The surface this nanobody covered on RsfS, a bacterial ribosomal silencing factor, was rich in aromatic rings. Phenylalanines projected from a loop, tryptophans and tyrosines lay nearby, and neighbouring strands added a mix of hydrophobic and charged side chains.

Here is the target: MTQIHDPVRLTPQELARLAAETAADAMATDIQVLDLTRFTPFFDLFVVCTADNTRQLRALVTHLSEALDEAGATQLRVEGEPETGWVILDYGSVVIHLFTPDQRSYYRLEEHWASAPRVLVIQ

And here is the starting nanobody, numbered sequentially along its chain: EVQLVESGGGLVQPGRSLTLSCAASGSIFRLNMMGWYRQAPGKQRELVAAIFLFSTEYADSVKGRFTISRDNAKNSIYLQMNSLRPEDTALYYCARFGPDDSDVAYWGQGTQVTVSS

Here is the predicted structure of the unmutated complex.
Amino acid sequence: MTQIHDPVRLTPQELARLAAETAADAMATDIQVLDLTRFTPFFDLFVVCTADNTRQLRALVTHLSEALDEAGATQLRVEGEPETGWVILDYGSVVIHLFTPDQRSYYRLEEHWASAPRVLVIQ
Amino acid sequence: EVQLVESGGGLVQPGRSLTLSCAASGSIFRLNMMGWYRQAPGKQRELVAAIFLFSTEYADSVKGRFTISRDNAKNSIYLQMNSLRPEDTALYYCARFGPDDSDVAYWGQGTQVTVSS
């Protein structure tokens, strides 16, 4: 066995679970992981989370980015600013949507994907 | 009501470039899959390029020559068309997909691109 210590890349499912659990540990709420693989070729999973306010949203962005980087995930981009109430963290096949409550209710992202399986839900 | 307004079409020589623009109404533009379709005379409307968030897809006939992009602040998508060929001549339509991104829900009126000597 010549490569037993090769870095193990996270699968999309492992990455999404880590993101959801990290967000929950940081006191995010209403966390859902949506499986989009039957609906679009662009992404495998969306992780959707709610932060109480823009201050918590900003902290959550930092915390998730650091935790996922330490786990070996490559963040491709960050879209949006915490003060807008909706930030997107792009990891390629996994996309993390962070909302304040008012923006979560306004956009209703999970209703757009009403048919997509929810493979993880954390209240 | 969703409105899609294309612009940037015109007459150009083969090998030249054009940029098409599509302005979309509505503040929830970021959530929708958007695309460019084209229809040449006597042909069916065909997908040219699609974009969802940051991911893109292209028809084989335009890969490497066309680039779709998105500007969420302007609620706009663009199609950069390089190395244009006579067979790219068509009416180009902006499209916004509906729920679950299964079908196009809204079409623009179209902008004509003509590639001719």

Every structure and every change in binding came from prediction, with nothing measured. Each step made replacements in the best design so far, which I'll call the template.

## Step 1: Position 54

Phe54Tyr, in CDR2, was expected to reduce affinity. The phenylalanine had rested against target Arg77, Glu79, Ile88 and Asp90. Perhaps the added hydroxyl did not fit there, but the variant could not be placed reliably.

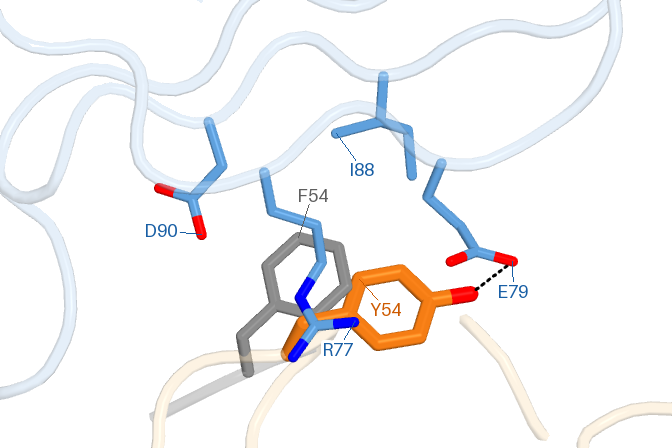
Phe54Tyr beside target Arg77, Glu79, Ile88 and Asp90, with the old side chain gray, the new one orange and target residues blue. Throughout, dashed lines are the polar contacts of just the one model drawn; the text follows the consensus of the predictions, so the two can differ.

## Step 2: Positions 27, 50 and 53

With Ser27Ile, Ala50Val and Leu53Ile, the design was expected to be a weaker binder. Its pose was uncertain. Of the original three, only Leu53 had been well engaged, against target Phe43, Phe46 and Val95, making its replacement a plausible but unproven cause.

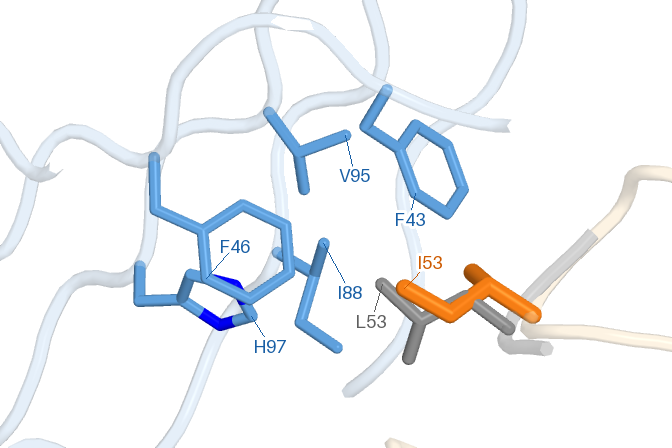
Leu53Ile among target Phe43, Phe46, Ile88, Val95 and His97.

## Step 3: Position 28

Ile28Val, in CDR1, was expected to leave affinity about the same. Both side chains touched target Tyr107, suggesting the extra carbon was dispensable. Binder Leu31 also reached target His112, but the template stayed.

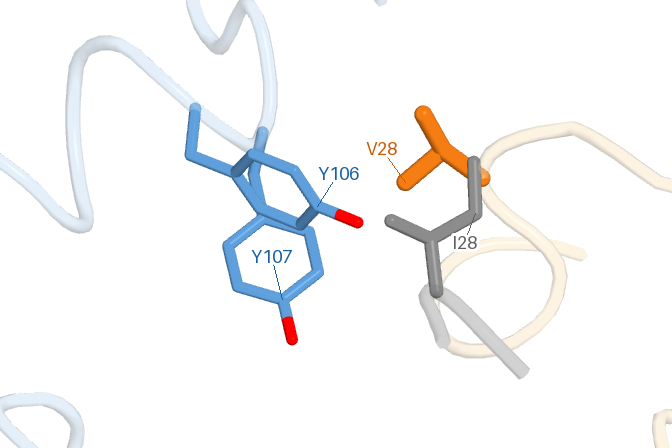
Ile28Val near target Tyr106 and Tyr107.

## Step 4: Position 57

Glu57Asn was expected to give a comparable binder and was set aside. Asparagine kept the contact with target Phe42, which binder Ala50 now shared, so the negative charge seemed unnecessary.

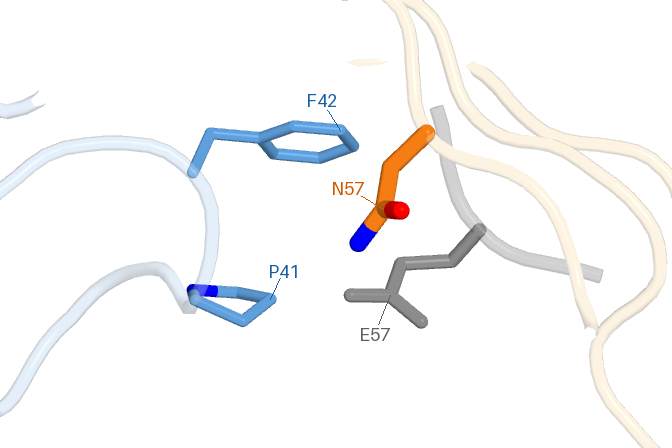
Glu57Asn beside target Pro41 and Phe42.

## Step 5: Positions 31 and 52

Together, Leu31Tyr and Phe52Tyr were expected to make little difference to affinity, and were not kept. Tyr31 retained target Trp86 and Leu109 and added Tyr107. Tyr52 lost target Thr40 but hydrogen-bonded to Trp113. Binder Asn32 also bonded to target His112, while binder Met33 left target Phe42. Gains and losses may have cancelled.

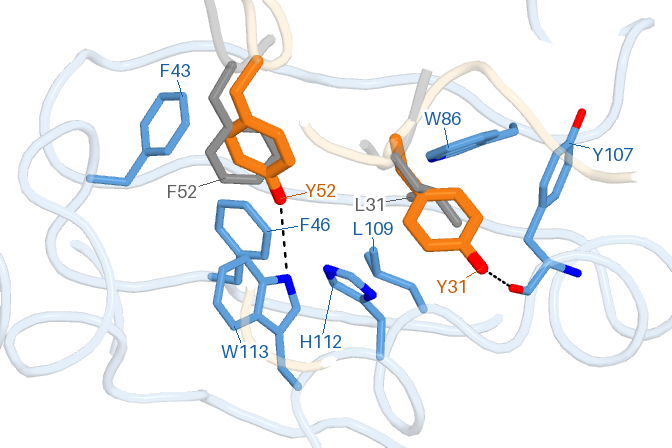
Phe52Tyr and Leu31Tyr with target residues including Trp86, Tyr107 and Trp113.

## Step 6: Position 55

Ser55Ile was expected to reduce affinity. Serine had touched target Phe42, and you might think a greasy side chain would suit that ring. No dependable pose emerged, however; branching near the backbone may have been awkward.

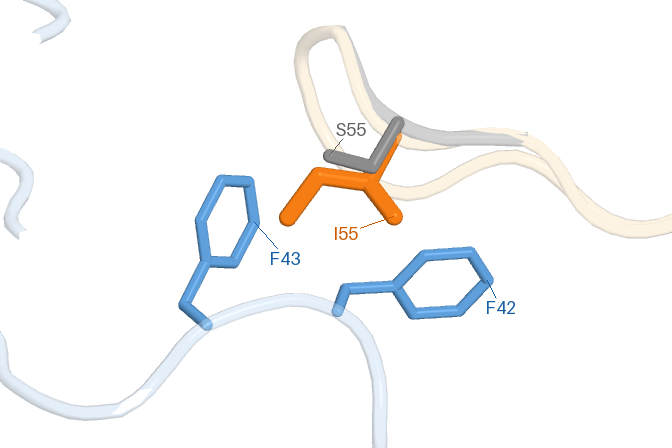
Ser55Ile, laid onto the template's pose, by target Phe42 and Phe43.

## Step 7: Position 52

The Phe52Lys variant was expected to be a weaker binder. The ring had nestled among target Thr40, Phe42, Phe43, Phe46 and Trp113. Burying a charge in that largely aromatic pocket was probably costly, though the new arrangement was unresolved.

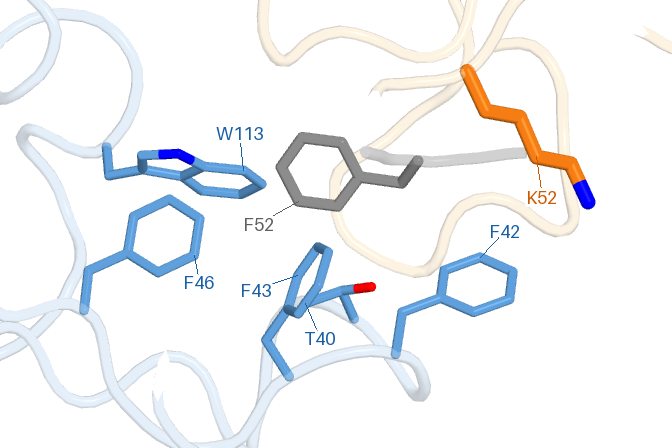
Phe52Lys among target Thr40, Phe42, Phe43, Phe46 and Trp113.

## Step 8: Positions 32 and 55

Asn32Asp with Ser55Lys was expected to enhance affinity, and both entered the template. Lysine reached target Phe43 as well as Phe42, plausibly laying its long hydrocarbon stem along the rings. Asn32 had grazed target His112, whereas Asp32 had no steady partner, and binder Leu53 lost target Phe46. The contacts pointed toward lysine, but neither replacement was tested alone.

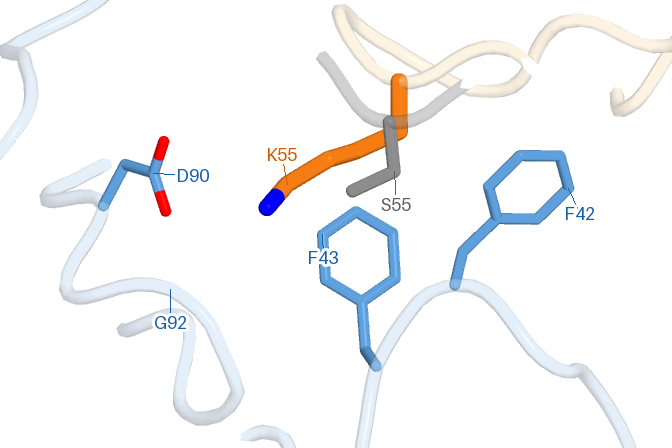
Ser55Lys near target Phe42, Phe43, Asp90 and Gly92.

## Step 9: Position 57

Affinity was expected to hold steady with Glu57Thr, which was not adopted. Threonine, like asparagine earlier, simply preserved the contact with target Phe42.

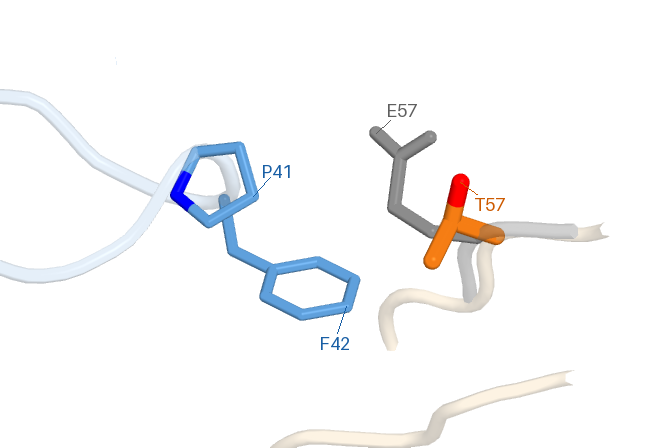
Glu57Thr beside target Pro41 and Phe42.

## Step 10: Positions 55 and 99

Lys55Leu and Pro99His were expected to reduce affinity. Lysine had spanned target Phe42 and Phe43, while the CDR3 proline only brushed target His112. Losing either lysine's reach or proline's rigidity could have mattered, and there was no trustworthy pose to consult.

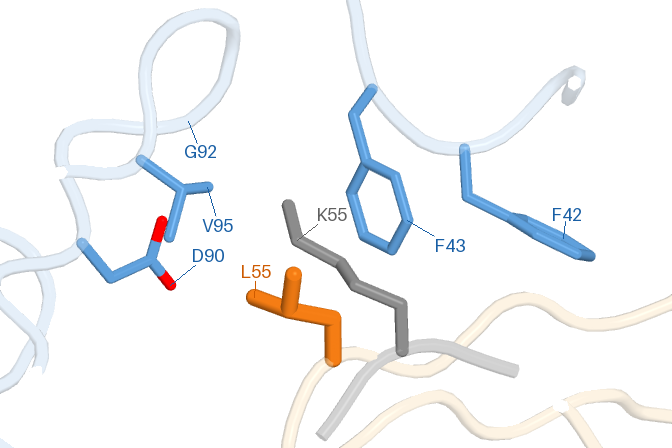
Lys55Leu near target Phe42, Phe43, Asp90, Gly92 and Val95.

## Step 11: Positions 53 and 56

Leu53Ala plus Thr56Arg was expected to give a much weaker binder. Leucine had leaned on target Phe43 and Ile88, while threonine hardly met target Phe42. With the pose in doubt, I can only suggest that alanine left a hydrophobic gap or that arginine crowded the edge.

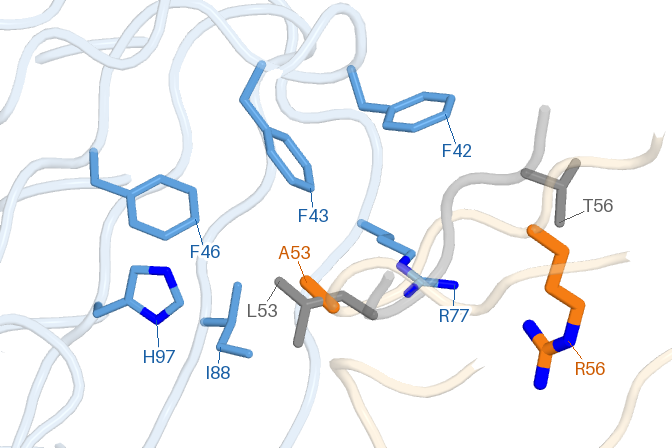
Leu53Ala and Thr56Arg with target residues including Phe42, Phe43 and Ile88.

## Step 12: Positions 52, 56 and 57

The design with Phe52Tyr, Thr56Ser and Glu57Lys was expected to be a stronger binder, and became the template. Tyr52 kept its aromatic neighbours and hydrogen-bonded to target Trp113. Lys57 touched target Pro41 as well as Phe42, Ser56 stayed peripheral, and binder Phe54 gained target Val95. Remember that the same tyrosine bond came with no net gain in step 5, so the credit belonged to the combination.

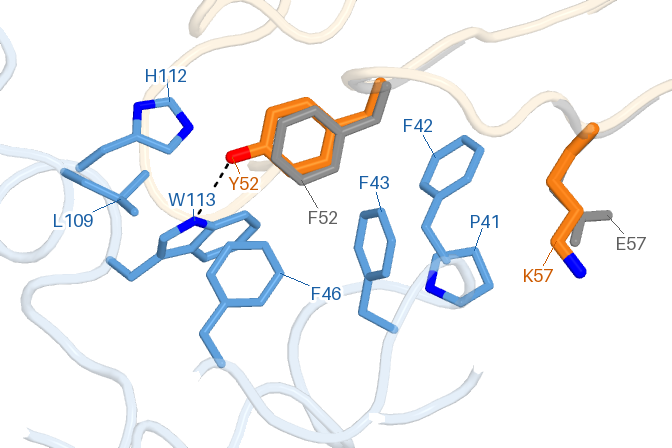
Phe52Tyr and Glu57Lys with target residues including Pro41, Phe42 and Trp113.

## Step 13: Position 53

Leu53Val was expected to reduce affinity sharply. Leucine had contacted target Phe43; the valine variant found no convincing pose. This step isolated position 53, and alongside the isoleucine and alanine variants it suggested that leucine's length and shape both mattered.

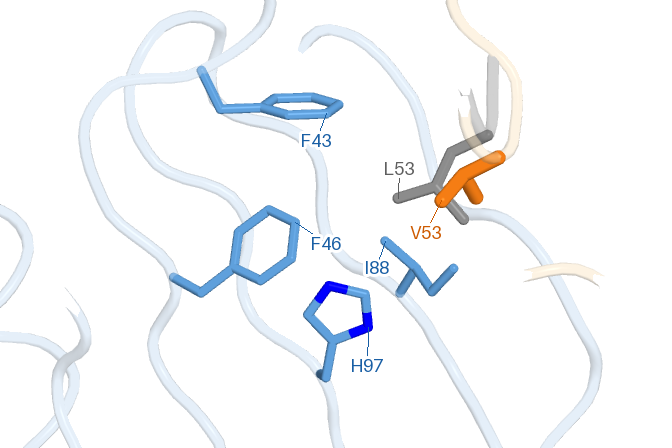
Leu53Val among target Phe43, Phe46, Ile88 and His97.

## Step 14: Positions 50 and 55

A far weaker binder was expected from Ala50Phe with Lys55Met. Alanine had only skimmed target Phe42, but the new ring met both Phe42 and Phe43, and binder Tyr52 lost them as the pose shifted. Met55 lay against target Phe43, Ile88 and Val95, without lysine's hydrogen bond to the target's Gly92 backbone. New contacts apparently displaced better ones.

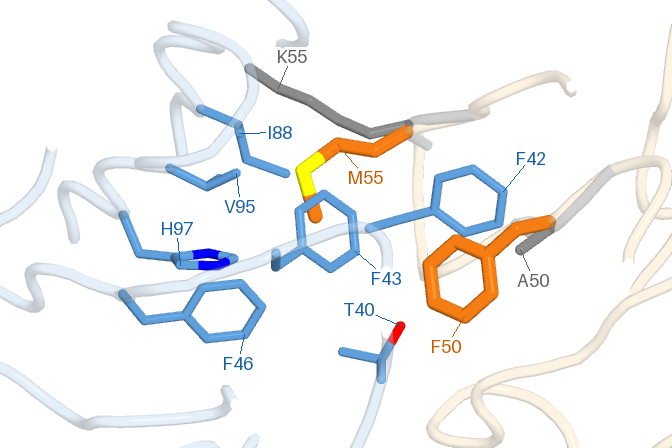
Lys55Met and Ala50Phe near target Phe42, Phe43, Ile88 and Val95, with the old binder laid onto the new pose.

## Step 15: Positions 31, 52 and 53

Leu31Ile, Tyr52Arg and Leu53Gln were expected to reduce affinity greatly. Leu31 had touched target Trp86, Tyr107 and Leu109, and the other two sat in the aromatic patch around target Phe43. Charged and polar groups probably suited that patch poorly, though no reliable structure showed it.

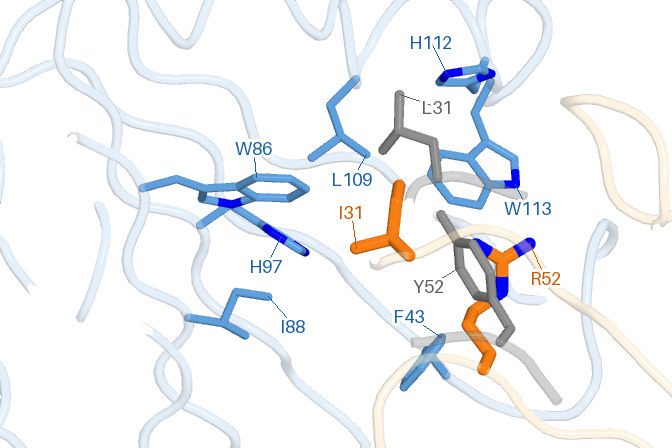
Tyr52Arg and Leu31Ile with target residues including Phe43, Trp86 and Trp113.

## Step 16: Position 33

Met33Ile, in CDR1, was expected to enhance affinity and was carried forward. Isoleucine kept target Phe42 and added Trp113, perhaps fitting between the rings more snugly than flexible methionine. Binder Lys55 moved its hydrogen bond from the backbone of target Gly92 to that of Phe42, while binder Ala50 and Asp100 settled against target Phe42 and Ser115, respectively.

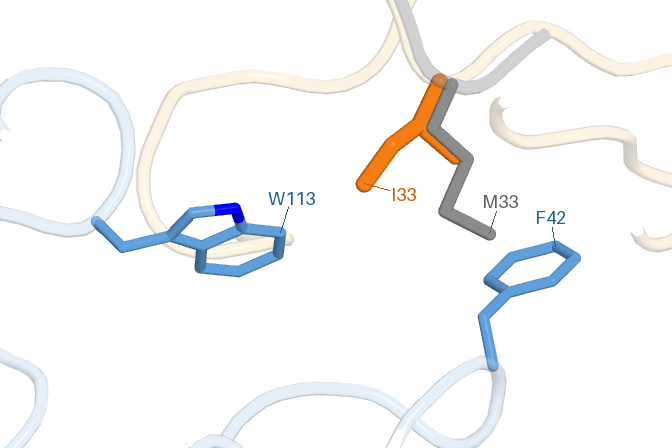
Met33Ile beside target Phe42 and Trp113.

## Step 17: Position 57

Lys57Leu was expected to make a stronger binder, and it was kept. In the template, lysine touched only target Phe42; leucine covered Pro41 too. Since lysine had also reached that proline in step 12, the benefit may have come from offering both rings a wholly nonpolar partner.

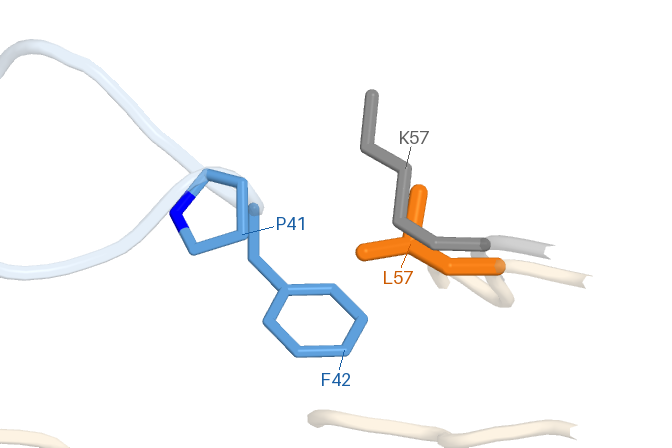
Lys57Leu beside target Pro41 and Phe42.

## What the target wanted

That left us with the best design, carrying Asn32Asp, Met33Ile, Phe52Tyr, Ser55Lys, Thr56Ser and Glu57Leu. It was expected to be a far stronger binder than the start, and its modelled interface was confident.

Here is its sequence: EVQLVESGGGLVQPGRSLTLSCAASGSIFRLDIMGWYRQAPGKQRELVAAIYLFKSLYADSVKGRFTISRDNAKNSIYLQMNSLRPEDTALYYCARFGPDDSDVAYWGQGTQVTVSS

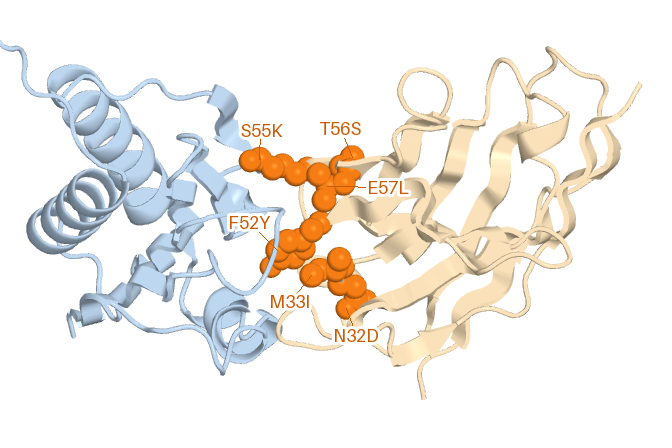
The final complex, with the target pale blue, the binder pale orange and side chains differing from the start as orange spheres.

So what should you take away? The predictions favored close hydrophobic cover of target Pro41, Phe42, Phe43 and Trp113. On the binder, that meant an aromatic ring at 52, leucine at 53 and 57, isoleucine at 33, and phenylalanine at 54 reaching the strands. Lysine at 55 offered both packing and a hydrogen bond.

Around that core, binder Ile28, Arg30 and Leu31 covered the target's Trp86 and Tyr107 region. Binder Asp100 hydrogen-bonded to target His112, Ala114 and Ser115, and binder Asp101 to target Thr40, though neither aspartate was varied.

The predictions disfavored lysine at 52, shortening or reshaping Leu53, a hydroxyl on Phe54 and isoleucine at 55. Arginine at 52, bulk at 50 and other nonpolar residues at 55 also looked risky, although they were tried only in combinations.